# Shaping a nanobody against barstar

The starting design was a 116-residue nanobody (VHH) modelled against the bacterial barnase inhibitor barstar, with all three of its complementarity-determining loops (CDRs) meeting the target. Every structure and outcome described here came from computational prediction, and none was tested by experiment.

Target sequence: MGLYLCVFDDGDELEGVEVGSYADFGFFRDSVTELLEGGKTGDKYPTLILHSDCDGEWTLAECERLKGELEDISAKFRDLPAIQYQSDWQRHVAHFLGLKPTCLYDSFIDVDGEPVLERLSRLCSVAIQSGQSIVFQ

Starting nanobody: EVKLVESGGGLVQPGGSLRLSCAASGSGFLTVSMGWYRQTPGKQRDLVADIGFGGSTNYGDSVKGRFTISRDNTKNTVYLQMNSLKPEDTAVYYCYGRDLGRVEYWGQGTQVTVSS

Co-folded model of the target and the binder:
């Protein structure tokens, strides 16, 4: 159904994030490009933006770069105003959990209602700590 | 609901100046591009000027050097300083905005008339 990102250790899942649809993830990445890269795709955040969904993973080295990119994006999005949740499923999750976005950072949520930026950063940390890659499922 | 609220239009003599402003009212949105188009009867809307979130500007050829666009991202407001106005600048000026979701918003238009 949607985009699922995970870290495995010996066949066991250590951490996983279901972001939503590929379109939801595309909107998140497009928002980074339009607001923080001046429309120059991947100019500042190449690990997040230029990674093809066909690659199937972010390697350990890529996770270290990605974590740095996500930290910078997170800081900047916290200083930008909130937008409405863009898809019906996001609005339903937010309604069920009583969520309201407070800034751009928490305007992009995963299927559990957590900010995508926070979940991706945590996934990078798990990958780095375990010496593993992030796998696209 | 997002609404674009325009102000500053009116009647001015040739060689005069006007300043248009347009504020995006509402919450839960963020405009990436804002600007101005103008239209005379029987013609298509023409770009006057637009400005991106990061401040990059684009101007129509007939207004370069005379008009200046600027924006205040904290207020979702765009300004158009129009100097050295000519009768050819007479038109309805429409505020335009595009948000992250590629949704376009248009103001109701404000008349600018340059006449002696």
């Amino acid at each position: 159904m949607g985009l699922y990102l995970c870290v495995f250790d010996d066949g066991d899942e250590l951490e996983g994030v279901e972001v939503g649809s590929y379109a939801d993830f595309g909107f998140f990445r497009d928002s980074v490009t339009e607001l923080l890269e001046g429309g120059k795709t991947g100019d500042k955040y190449p690990t997040l933006i230029l990674h093809s969904d066909c690659d199937g993973e972010w390697t350990l080295a890529e996770c270290e770069r990605l974590k740095g990119e996500l930290e910078d994006i997170s800081a900047k999005f916290r200083d930008l105003p909130a937008i409405q949740y863009q898809s019906d499923w996001q609005r339903h999750v937010a309604h069920f959990l009583g969520l309201k976005p407070t800034c751009l950072y928490d305007s992009f949520i995963d299927v559990d209602g957590e900010p995508v930026l926070e979940r991706l950063s945590r996934l990078c940390s798990v990958a780095i700590q375990s010496g593993q890659s992030i796998v696209f499922q | 609901e997002v609404k674009l609220v325009e102000s500053g239009g009116g009647l001015v003599q040739p060689g005069g100046s006007l300043r248009l402003s347009c504020a995006a009212s509402g919450s839960g949105f963020l405009t990436v591009s804002m600007g101005w188009y103008r239209q005379t009867p029987g013609k298509q809307r023409d770009l006057v000027a637009d400005i991106g979130f990061g401040g990059s500007t684009n101007y129509g050829d007939s207004v370069k050097g005379r008009f200046t666009i600027s924006r205040d991202n904290t207020k979702n407001t765009v300004y158009l300083q129009m100097n050295s106005l000519k009768p050819e600048d007479t038109a309805v000026y429409y505020c335009y905005g595009r948000d992250l979701g590629r949704v376009e918003y248009w103001g109701q238009g404000t008349q600018v008339t340059v006449s002696s």

Residues are numbered sequentially along each chain, without an antibody numbering scheme.

In CDR1, the nanobody's G28 made a backbone-to-backbone hydrogen bond with the target's Q84, L30 rested against barstar's L35 and P81, and V32 lay against its E34. From CDR2, F53 covered the target's L35 and L80. In CDR3, R98 formed a salt bridge with barstar's E34, while L100 nestled among its F27, S31, L35 and I83. Of these target residues, F27, S31, E34 and L35 are helical and the rest lie in loops.

Each candidate carried one or two nanobody mutations and was compared with its parent, the best design up to that point.

## F to D at position 29

Mutating F to D at position 29 in CDR1 made the modelled interface deteriorate. The phenylalanine had only grazed the target's A82 and I83, yet the aspartate candidate could not be placed reliably on barstar. A negative charge may have been costly beside these nonpolar residues.

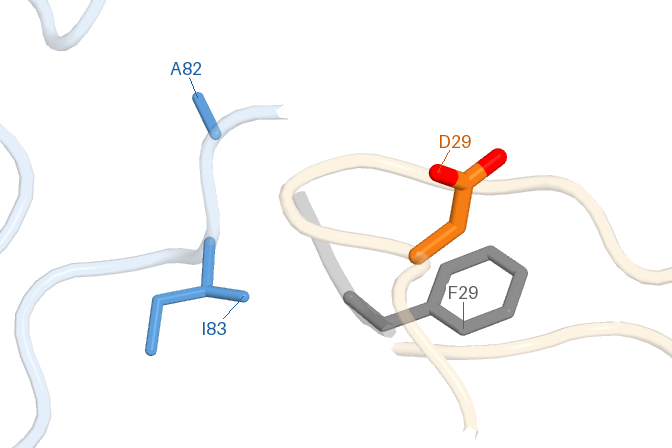
F to D at position 29 beside barstar's A82 and I83, with the old side chain in gray, the new one in orange and target residues in blue. In every panel, a dashed line is a polar contact in that particular model; the text goes by what most predictions agree on, which may be fewer bonds.

## G to S at position 101

With G to S at position 101 in CDR3, the candidate scored about level with the parent, which was retained. Glycine had lightly touched barstar's F27 and Q86, and the serine hydrogen-bonded to Q86. Such a bond may do little more than replace bonds to water.

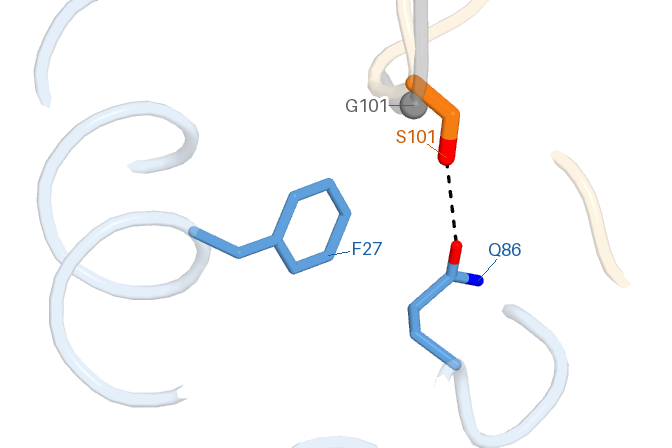
G to S at position 101, with the target's F27 and Q86.

## F to L at position 29

The mutation F to L at position 29 was expected to reduce affinity and was dropped. Leucine kept a faint contact with the target's A82 but lost the one with I83. Being hydrophobic was evidently insufficient here, and the ring's size or shape may have mattered.

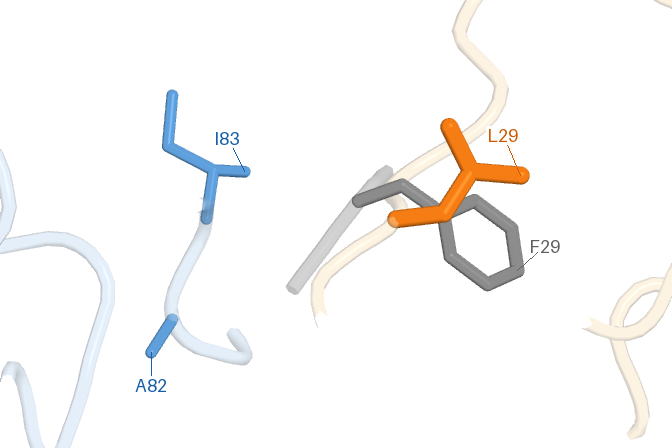
F to L at position 29, near the target's A82 and I83.

## G to W at position 28 and R to Q at position 98

A candidate combining G to W at position 28 in CDR1 with R to Q at position 98 in CDR3 scored below the parent. G28 had bonded to the backbone of barstar's Q84 and R98 had paired with its E34, but the candidate's placement was too uncertain to assign contacts. Tryptophan's bulk, the lost charge or both could have been responsible.

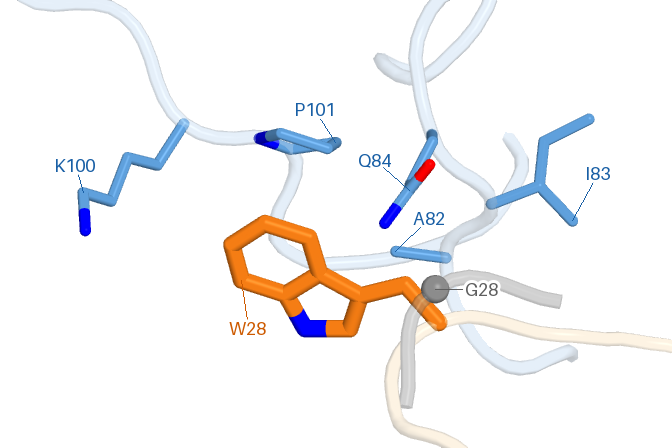
G to W at position 28, with barstar's A82, I83, Q84, K100 and P101.

## L to I at position 30

The modelled interface improved with L to I at position 30 in CDR1, and this candidate became the parent. Isoleucine kept leucine's contacts with the target's L35 and P81 and also reached I83 and L104, although the nanobody's V32 eased away from barstar's E34. The two side chains are isomers, so branching nearer the backbone probably gave a better fit to this hydrophobic patch.

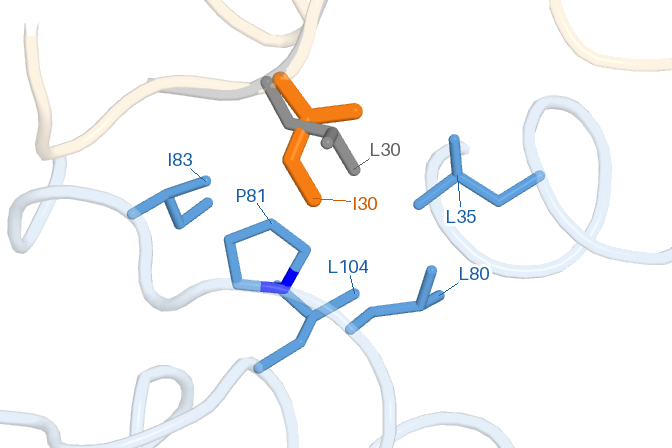
L to I at position 30, among the target's L35, L80, P81, I83 and L104.

## G to Y at position 101

Changing G to Y at position 101 made the modelled interaction much weaker. Tyrosine pressed against the target's F27 and Q86, which glycine had only skimmed, and the nanobody's V32 regained its packing with barstar's E34. The added contacts did not explain the loss, though a large ring might have crowded CDR3. G101 stayed.

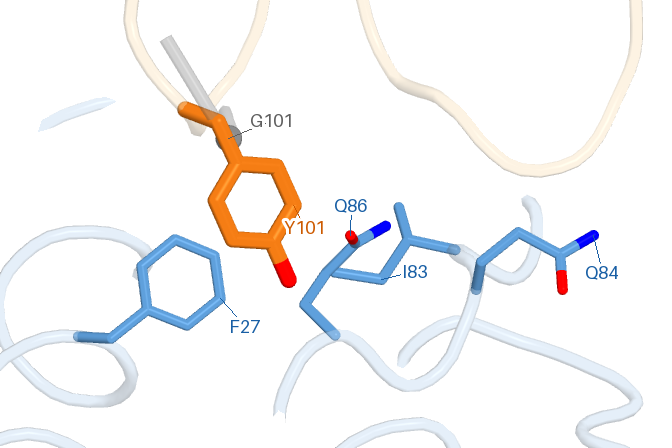
G to Y at position 101, with barstar's F27, I83, Q84 and Q86.

## F to I at position 29 and L to V at position 100

Together, F to I at position 29 and L to V at position 100 in CDR3 scored far below the parent. I29 merely brushed barstar's A82, while the shorter V100 kept the target's S31 and I83 but no longer reached F27 or L35. The nanobody's F53 also lost the target's L80, although V32 gained packing with E34. Thinner hydrophobic coverage was a plausible cause, but the cost could not be divided between the mutations.

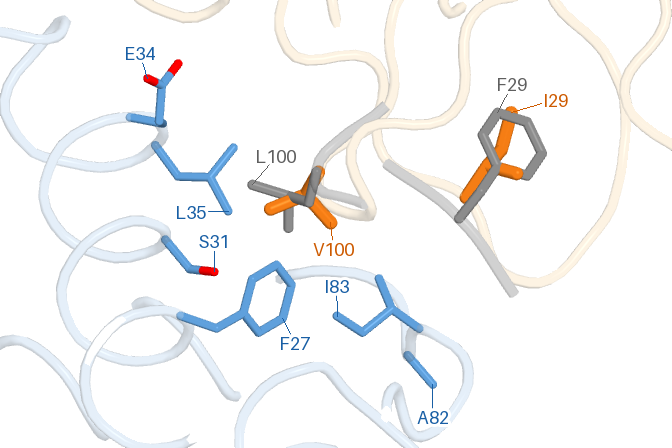
L to V at position 100 and F to I at position 29, with the target's F27, S31, E34, L35, A82 and I83.

## F to I at position 53

Affinity was predicted to fall with F to I at position 53 in CDR2, so the parent stood. Phenylalanine had spanned the target's L35 and L80, whereas isoleucine met only L35. Renewed packing of the nanobody's V32 against barstar's E34 did not compensate, suggesting that a broad ring suited this surface better.

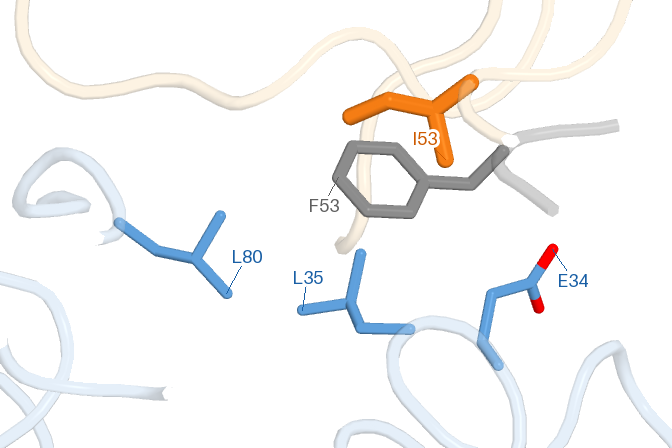
F to I at position 53, beside barstar's E34, L35 and L80.

## G to L at position 101

The modelled interface deteriorated when G was mutated to L at position 101. Like tyrosine, leucine turned glancing contacts with the target's F27 and Q86 into firmer packing without benefit. The difficulty therefore seemed to concern size more than aromatic character, and the mutation was discarded.

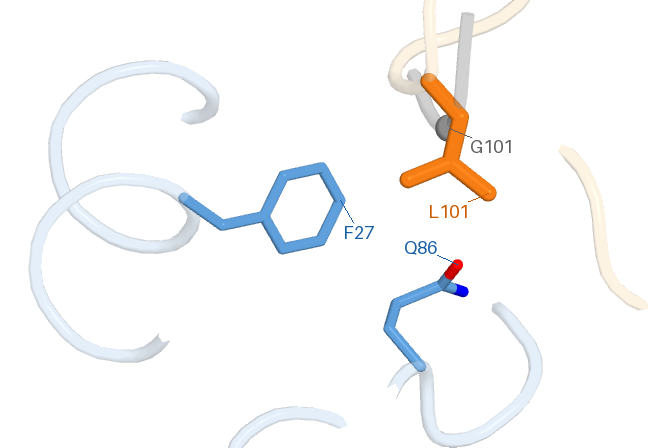
G to L at position 101, with the target's F27 and Q86.

## I to M at position 30

The candidate with I to M at position 30 scored below the parent. Methionine touched the same target residues, L35, P81, I83 and L104, so the contacts offered no explanation. Its flexible, unbranched chain may have fitted less snugly than isoleucine, which was kept.

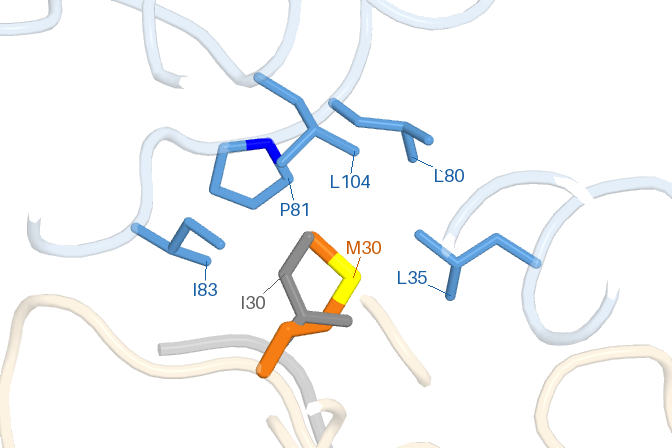
I to M at position 30, among barstar's L35, L80, P81, I83 and L104.

## I to K at position 30 and F to Y at position 53

Pairing I to K at position 30 with F to Y at position 53 was expected to reduce affinity sharply. The parent's residues had covered barstar's L35, L80, P81, I83 and L104, but no dependable arrangement emerged for this candidate. Burying lysine's charge in that patch would probably be costly, although neither mutation was tested alone.

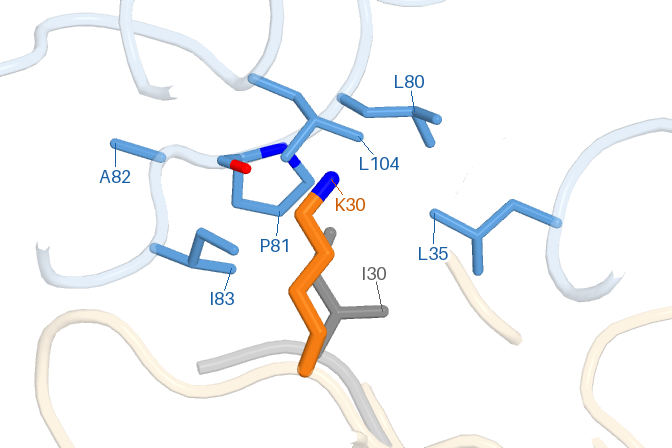
I to K at position 30, with the variant laid onto the parent's pose near the target's L35, L80, P81, A82, I83 and L104.

## V to I at position 32 and F to M at position 53

The modelled interaction got weaker with V to I at position 32 in CDR1 and F to M at position 53. Valine had just grazed the target's E34 and L35, and isoleucine settled against E34. Methionine kept barstar's L35 but lost L80. Removing the ring may again have hurt, though the pairing left this uncertain, and neither mutation was retained.

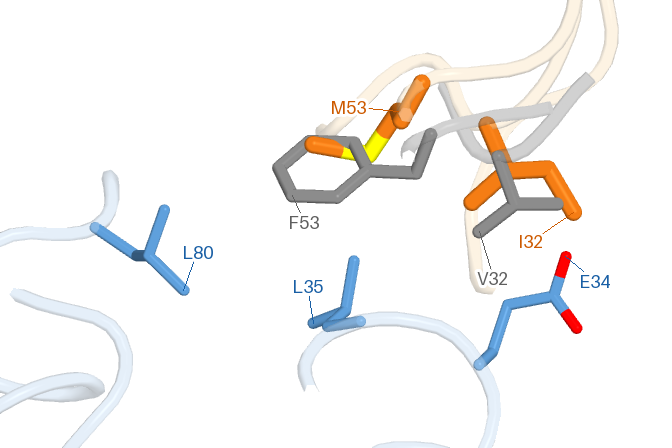
F to M at position 53 and V to I at position 32, with barstar's E34, L35 and L80.

## G to L at position 28

Mutating G to L at position 28 was expected to enhance affinity, and the candidate became the parent, carrying L28 and I30. Leucine preserved the backbone hydrogen bond to barstar's Q84 and added packing against A82, I83 and Q84. The nanobody's neighbouring F29 also gained a backbone-to-backbone hydrogen bond with the target's A82. The new side chain probably helped seat CDR1 along this target loop.

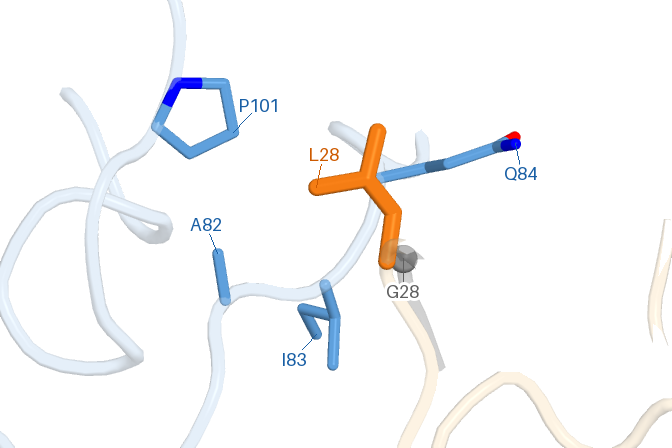
G to L at position 28, beside the target's A82, I83, Q84 and P101.

## G to R at position 101

With G to R at position 101, the modelled interface deteriorated severely, and the parent was kept. In place of glycine's light contacts with barstar's F27 and Q86, arginine lay against F27. The nanobody shifted on the target, and its R102 lost a salt bridge that the parent made with barstar's D30. Accommodating the long side chain may have displaced CDR3.

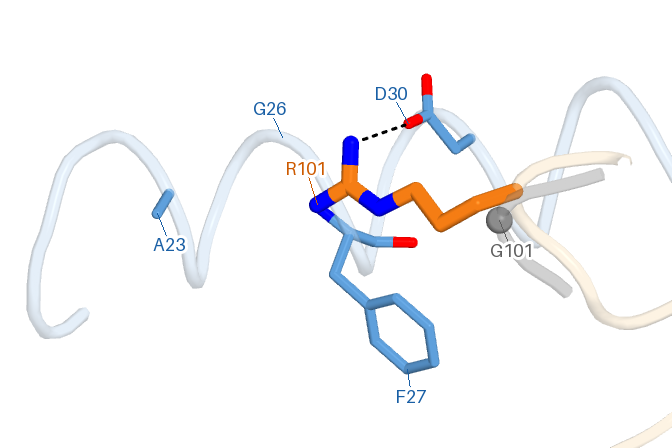
G to R at position 101, with the old binder laid onto the new pose near the target's A23, G26, F27 and D30.

## F to V at position 29

A candidate bearing F to V at position 29 scored below the parent and was set aside. Valine only brushed the target's A82 and I83, and the backbone hydrogen bond to A82 disappeared. Since that bond does not involve the side chain, phenylalanine may have acted indirectly by supporting the shape of CDR1.

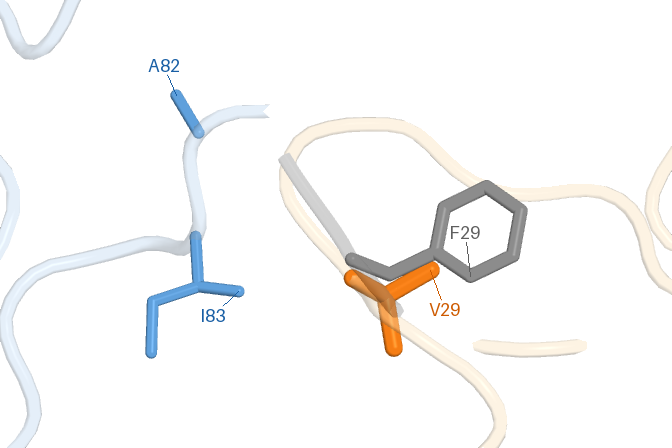
F to V at position 29, with barstar's A82 and I83.

## G to N at position 52 and F to Y at position 53

The CDR2 mutations G to N at position 52 and F to Y at position 53 made the modelled interaction stronger, and both passed into the new parent. G52 had made no steady target contact, whereas asparagine hydrogen-bonded to the backbone of barstar's G38. Tyrosine kept a ring against the target's L35 but gave up L80. The new bond may have outweighed that loss, though the gain could be credited only to the pair.

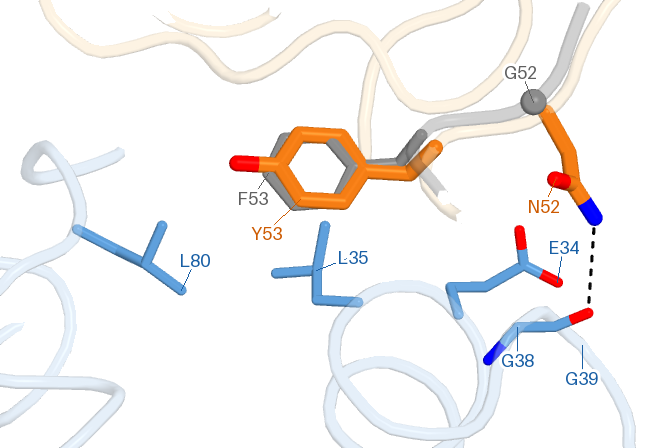
F to Y at position 53 and G to N at position 52, with the target's E34, L35, G38, G39 and L80.

## F to V at position 29

In the parent carrying N52 and Y53, F to V at position 29 was again predicted to reduce affinity. The backbone hydrogen bond to barstar's A82 gave way to faint contacts with A82 and I83. The altered CDR2 apparently did not relieve the preference for phenylalanine, which remained.

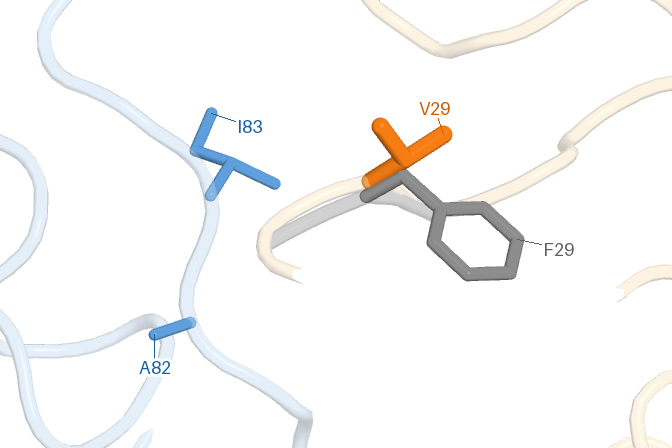
F to V at position 29, near the target's A82 and I83.

## V to S at position 32 and G to R at position 101

Combining V to S at position 32 with G to R at position 101 gave a candidate that scored below the parent. Serine kept valine's slight contact with barstar's E34 but lost L35. Arginine lay against the target's F27 and Q86, and the nanobody's Y53 reached L80. The result was consistent with a penalty for bulk at position 101, although serine's share was unknown. Neither mutation was kept.

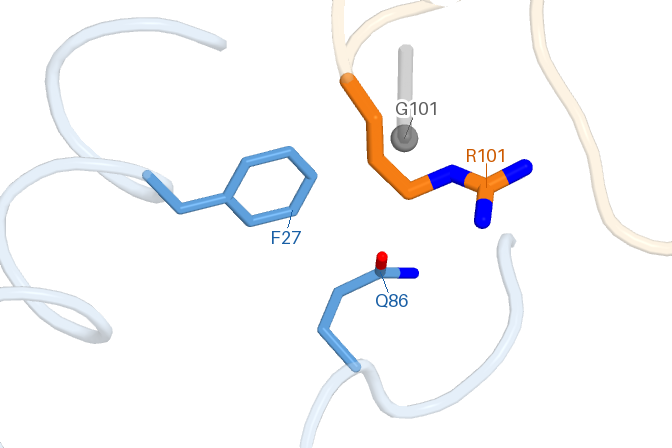
G to R at position 101, beside barstar's F27 and Q86.

## The final design and what barstar favors

The best design carried G to L at position 28, L to I at position 30, G to N at position 52 and F to Y at position 53. It scored far above the starting design, and its interface was predicted with confidence.

Final nanobody: EVKLVESGGGLVQPGGSLRLSCAASGSLFITVSMGWYRQTPGKQRDLVADINYGGSTNYGDSVKGRFTISRDNTKNTVYLQMNSLKPEDTAVYYCYGRDLGRVEYWGQGTQVTVSS

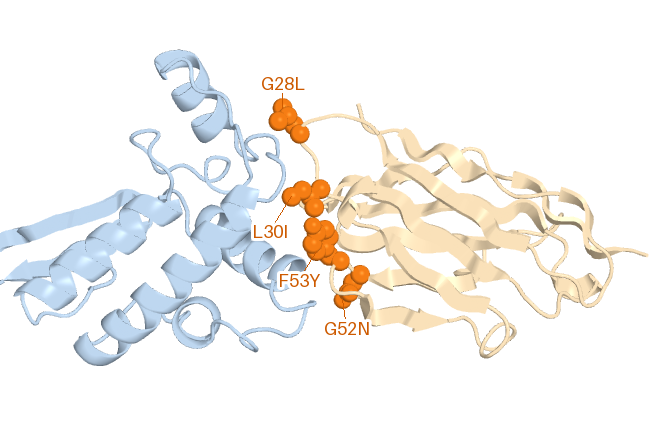
The whole final complex, with barstar in pale blue, the nanobody in pale orange and the side chains that differ from the start as orange spheres.

The predictions favored branched hydrophobic side chains over the surface formed by barstar's helical F27 and L35 and its adjoining loops. The nanobody's I30 fitted against the target's L35, P81, I83 and L104, while L100 covered F27, S31, L35 and I83. Along the target loop, the nanobody's L28 added packing and a backbone hydrogen bond to Q84, and F29 bonded to the backbone of A82.

Polar contacts complemented this core, with the nanobody's N52 bonded to the backbone of barstar's G38 and R102 paired with its D30. An aromatic ring at nanobody position 53 appeared to suit the target's L35, with tyrosine favored in combination with N52.

The predictions argued against replacing the nanobody's F29 with an aliphatic or acidic residue, putting methionine at position 30, or removing the ring at position 53. Lysine at position 30 and valine at position 100 were also suspect, though tried only in pairs. At position 101 they favored a small residue, glycine or serine, since larger ones scored lower even when they touched more of the target.